The target is a helix-turn-helix domain protein from Clostridium. Its binding site is largely helical, with nonpolar side chains set among charged and polar ones, and the binder is a 69-residue minibinder. All structures and binding effects described here are computed, and none is measured.

Target sequence: MFKERLRSYRENELKLSTKREMAEKIGVSEQLYAMVERGDRLPSNDFLRKLVLYSNMPEEYWRYGIQSETDLIAKRKQFKSIENTTLELIDEGYITDINFSKDVEDLLITALKADIQHLLLRKNNKD

Starting binder sequence: SEEEFKRLLKESGMSPEAKEYAKMYFDATVAKIKAEKGLSKEEEEAAIQRIHPLAIILLRGLYKALVEN

The site includes target residues K80 to Y94 and D103 to Q117, which face the binder's second and third helices. Each trial makes one or two swaps in the parent, the best design so far.

Trial 1 makes the swap I51N in the binder's third helix, where isoleucine rests against target D103. With I51N, predicted affinity falls. No reliable pose emerges, but the smaller, polar amide may give up useful packing.

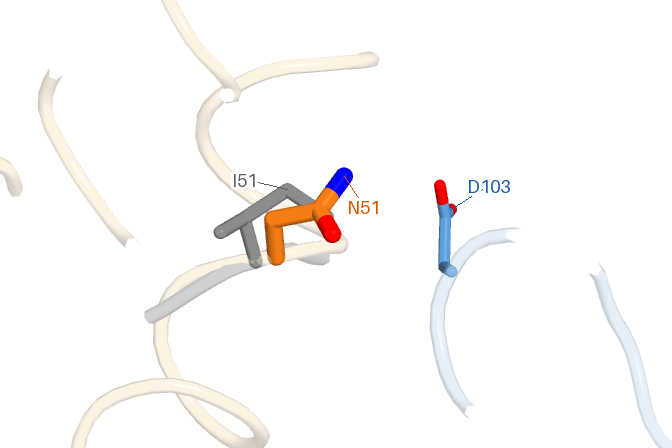
I51N beside target D103, with the old side chain in gray, the new one in orange and the target in blue. Dashes in these pictures mark polar contacts in a single prediction; a bond that most other predictions lack is treated as absent in the text.

Trial 2 replaces the same isoleucine, against target D103, through I51K. Upon this swap, the complex is predicted to form less readily. The binder's placement is uncertain, and although lysine could pair with aspartate, both results suggest that nonpolar packing matters more here.

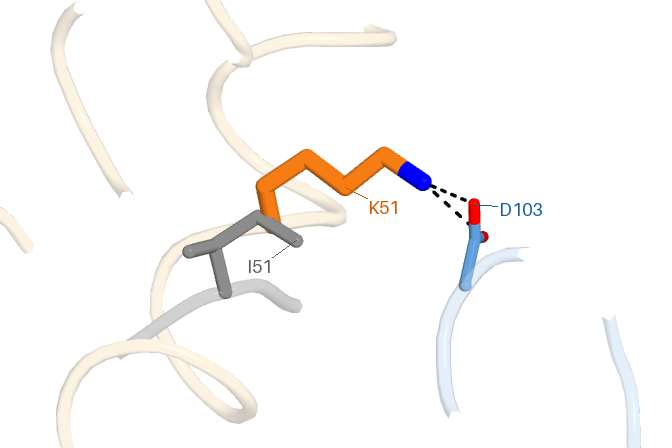
I51K beside target D103.

Trial 3 combines Y25W and R60N. Binder Y25, in the second helix, hydrogen-bonds to the backbone of target D103 and lies against D106, L107 and T110, while binder R60, in the third, forms a salt bridge with target E88. The modelled complex binds less tightly than the parent's. Its geometry is unresolved, and losing either the hydroxyl or the charge could be responsible.

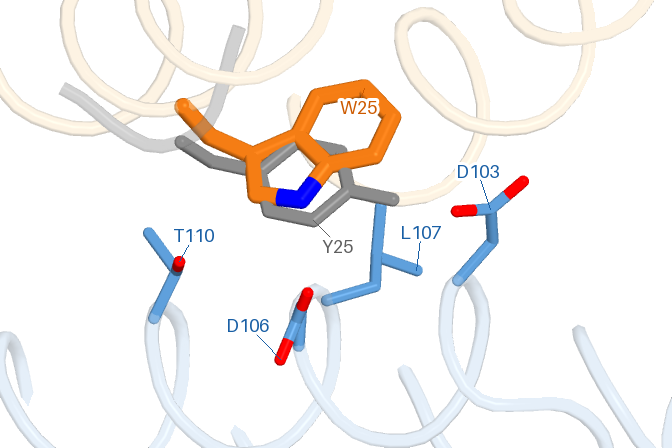
Y25W with target D103, D106, L107 and T110.

Trial 4 introduces G61N at a third-helix glycine that only grazes target K80, S81, N84 and T85. The binder bearing G61N is expected to engage about as tightly as the parent, which is retained. Asparagine contacts target N84 and T85 and hydrogen-bonds to E88, but binder I57 and K64 lose their respective contacts with target E92 and N84, perhaps cancelling the benefit.

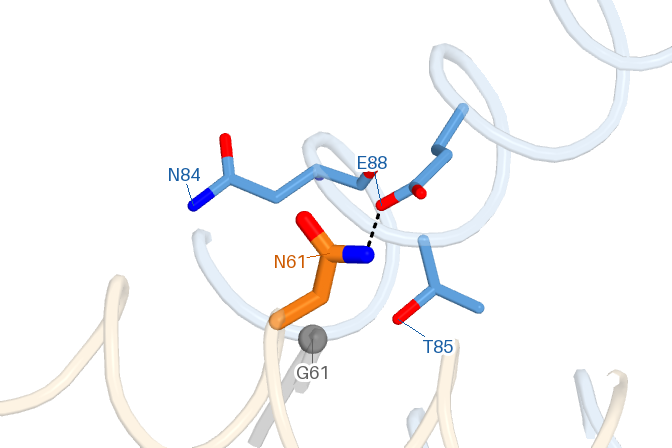
G61N with target N84, T85 and E88.

Trial 5 tries L58F, where the third-helix leucine nestles against target L107, T110 and A111. Binding drops sharply in the model. No dependable pose results, and the aromatic ring may be too bulky for this patch.

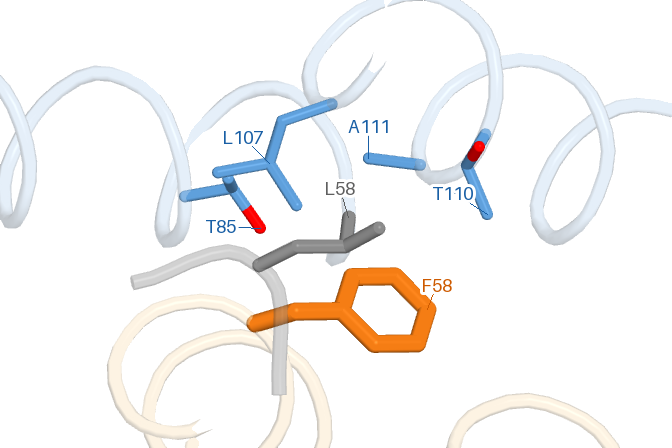
L58F with target T85, L107, T110 and A111.

Trial 6 places N69E at the binder's terminal loop residue, which brushes target R76 and K77. Introduced into the parent, it produces a predicted loss in binding. An acid might seem suited to these basic neighbours, and without a settled pose the contacts offer no explanation.

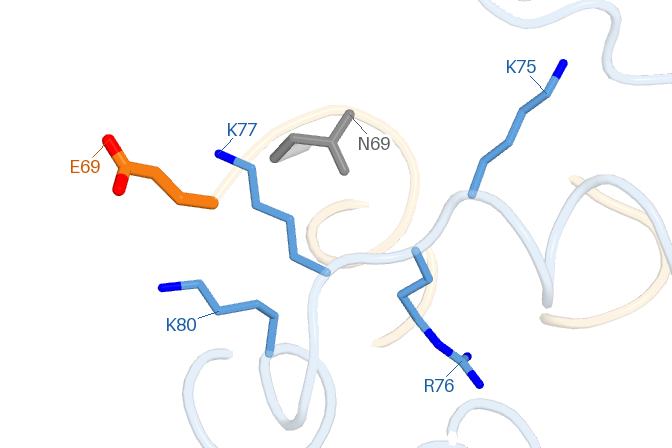
N69E with target K75, R76, K77 and K80.

Trial 7 makes L54V at a third-helix leucine lying against target Y94 and L107. With this swap, computed affinity falls steeply. The binder cannot be placed reliably; valine probably reaches these residues less well, and it is also less favorable in a helix.

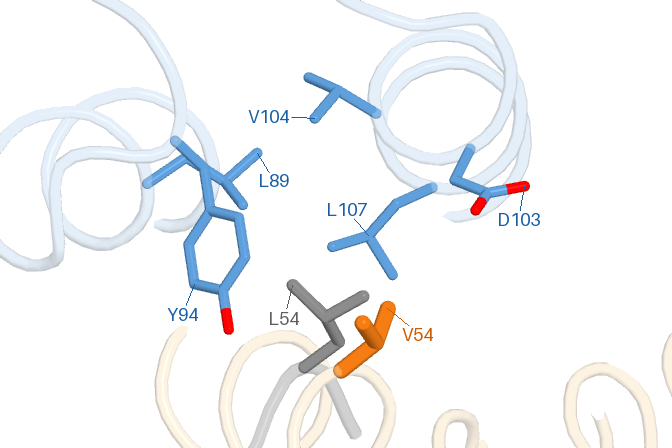
L54V with target L89, Y94, D103, V104 and L107.

Trial 8 introduces A65N, where the third-helix alanine sits against target K80 and S81. Upon this swap, the complex is predicted to form far less readily. No clear arrangement emerges, but a space that fits a methyl group may not admit a larger, polar amide.

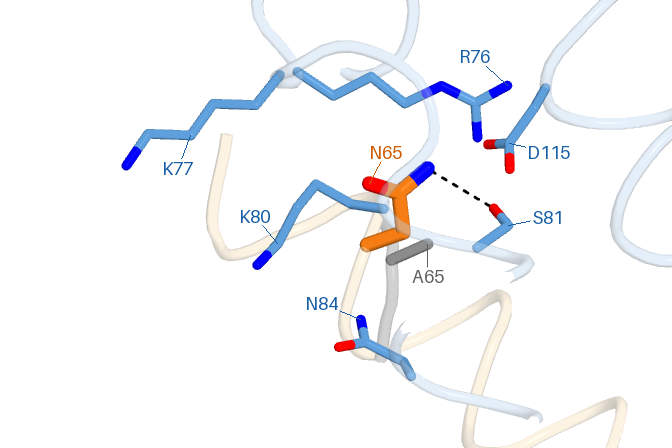
A65N with nearby target residues, including K80, S81 and N84.

Trial 9 makes L62V at a third-helix leucine in only glancing contact with target S81, T85, A111 and A114. The modelled complex binds more tightly than the parent's, and L62V is carried forward. Valine settles against target A114, and the backbone of binder G61 gains a hydrogen bond to target N84. The shorter side chain may let the helix seat more closely.

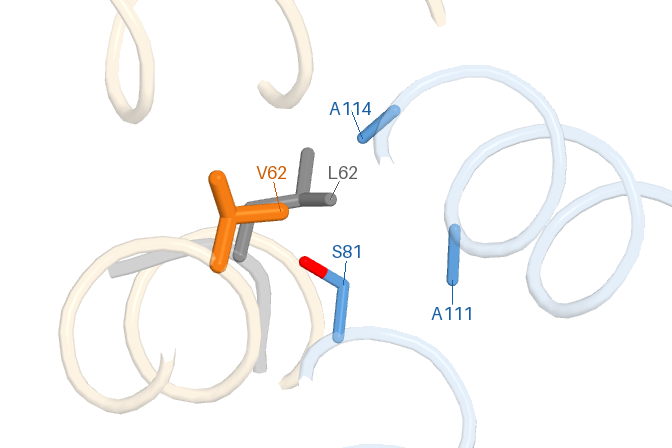
L62V with target S81, A111 and A114.

Trial 10 pairs M24H with I57H. Binder M24, in the second helix, skims target T110, while binder I57, in the third, leans on target E88, L89 and Y94. The variant is expected to engage far less tightly than the parent. Its pose is uncertain; a polar ring may suit the surface around target L89 poorly, but the two swaps cannot be separated.

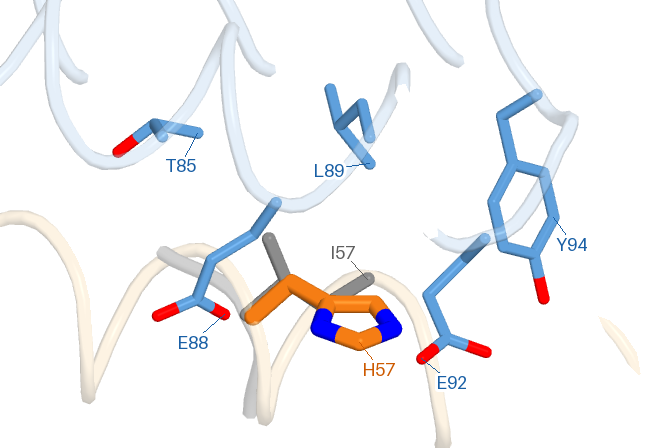
I57H with target T85, E88, L89, E92 and Y94.

Trial 11 tries V62Y, replacing the valine that touches target A114. Modelled binding drops heavily, and no trustworthy pose remains. Since valine outperforms both leucine and tyrosine, room at this position appears limited.

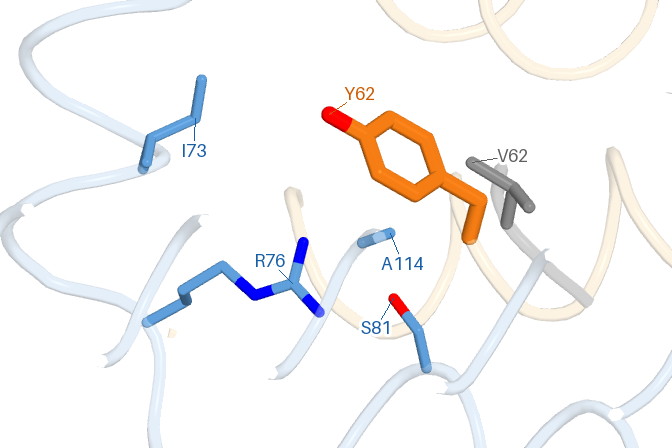
V62Y with target I73, R76, S81 and A114.

Trial 12 combines K32Y and L66M. Binder K32, in the second helix, forms a salt bridge with target D106, and binder L66, in the third, rests on target R76. Together the swaps produce a large predicted loss in binding. The new contacts are unresolved; removing the charge pair is a plausible cause, though methionine may contribute.

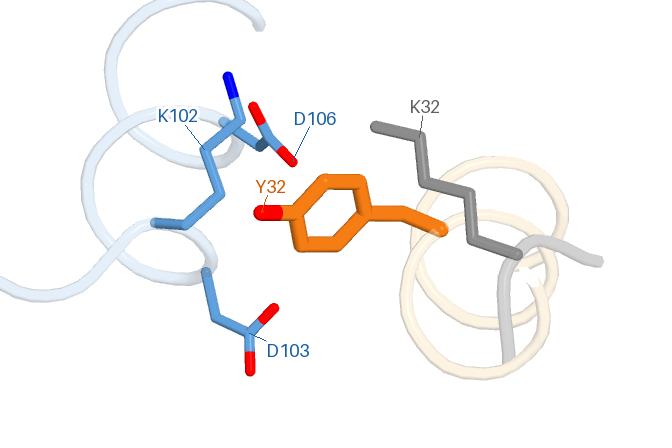
K32Y laid onto the parent's pose, with target K102, D103 and D106.

Trial 13 makes L58M at the leucine that meets target L107, T110 and A111. With L58M, predicted affinity falls greatly. Methionine touches the same residues, but the backbone hydrogen bond from binder G61 to target N84 disappears. Taken with L58F, this suggests that the patch needs leucine's particular shape as well as its nonpolar character.

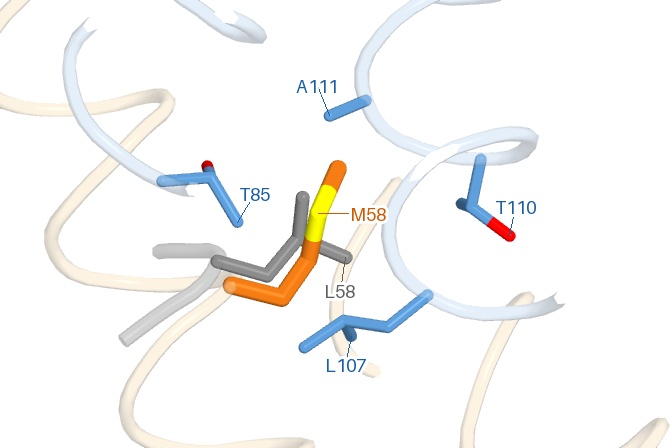
L58M with target T85, L107, T110 and A111.

Trial 14 joins T29Q and Y63H. Binder T29, in the second helix, scarcely reaches target D103, and binder Y63, in the third, has no persistent target contact. Upon these swaps, the complex is predicted to form more readily, and both are kept. Glutamine hydrogen-bonds to target D103 and D106 and lies against the latter, while binder I57 gains contact with target T85. Glutamine's longer reach is a likely reason, although histidine, still without a steady partner, could help indirectly.

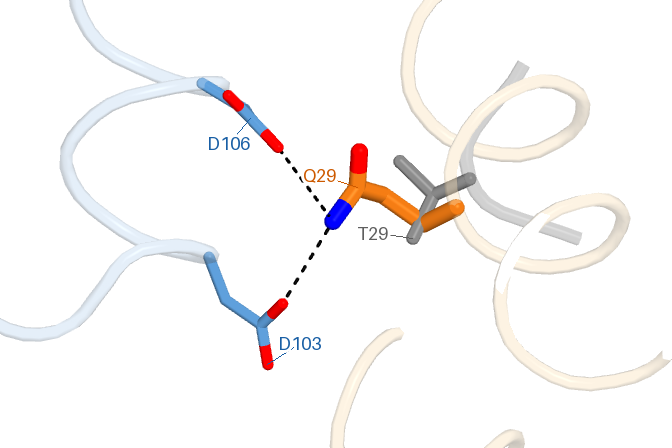
T29Q with target D103 and D106.

Trial 15 introduces L66I at the leucine resting on target R76. The computed complex binds more tightly than the parent's, so this variant becomes the parent. Isoleucine makes only faint contact with R76, which leaves the gain unexplained.

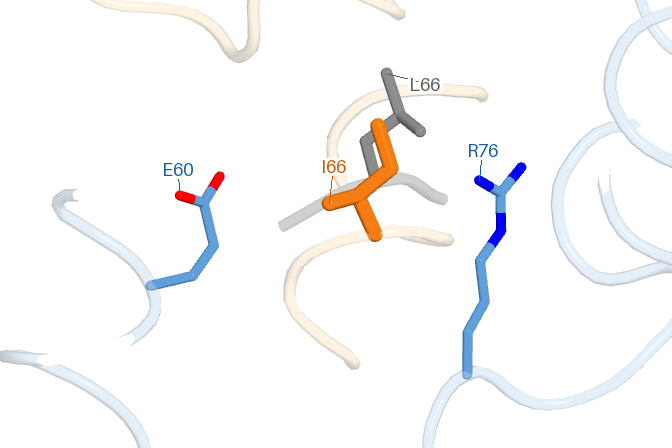
L66I with target E60 and R76.

Trial 16 makes E17F in the second helix, where the glutamate now forms a salt bridge with target R76. The binder bearing E17F is expected to engage less tightly than the parent. Phenylalanine lies against target A114, Q117 and H118, but this packing apparently does not repay the lost charge pair.

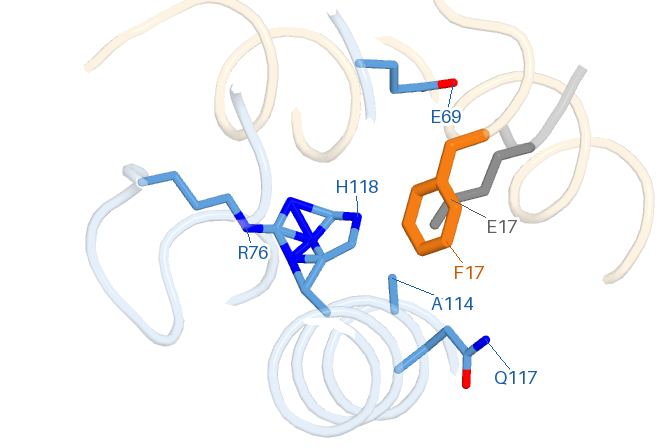
E17F with target E69, R76, A114, Q117 and H118.

Trial 17 tries G61S at the glycine whose backbone hydrogen-bonds to target N84. Binding holds roughly steady in the model, and the parent stays. Serine keeps that bond and touches target N84 and T85, while binder I57 loses contact with target T85 and L89. As with asparagine, local gains seem offset by losses nearby.

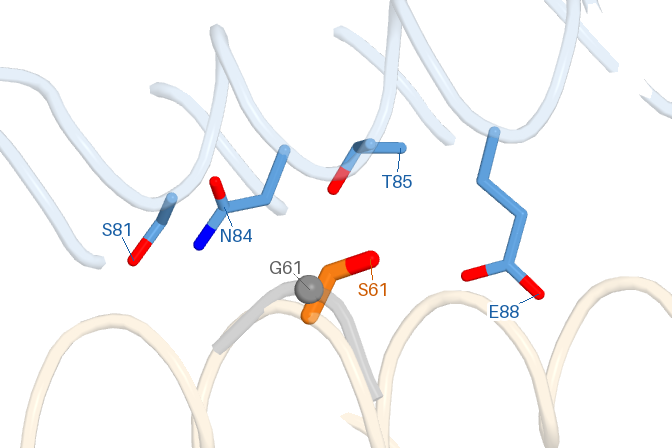
G61S with target S81, N84, T85 and E88.

The best design overall carries T29Q, L62V, Y63H and L66I. It has a confidently modelled interface and is predicted to bind far better than the starting binder.

Final binder sequence: SEEEFKRLLKESGMSPEAKEYAKMYFDAQVAKIKAEKGLSKEEEEAAIQRIHPLAIILLRGVHKAIVEN

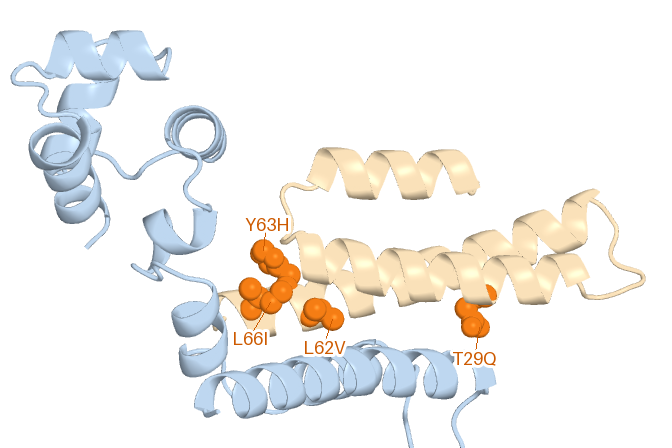
The whole final complex, with the target in pale blue, the binder in pale orange and side chains that differ from the start as orange spheres.

Against this target, the predictions favor a closely fitted nonpolar face on the binder's third helix: leucine at 54 against target Y94 and L107, leucine at 58 against target L107, T110 and A111, and isoleucine at 51 and probably 57. Compact side chains suit the positions further along, with valine at 62 and alanine at 65. Isoleucine is preferred to leucine at 66, while position 61 accepts glycine, serine or asparagine about equally.

Around that face, the favored design lays binder Y21 and Y25 along the target helix bearing T110, and meets target D103 and D106 with binder Q29 and K32. Binder E17 pairs with target R76, and binder R60 with target E88. Of these binder residues, only E17 is tested alone and Y21 is never varied, so the individual roles are less certain. The predictions argue against adding bulk at 58, 62 or 65, shortening 54, making 51 polar, ending the chain in glutamate or trading a salt bridge for an aromatic ring.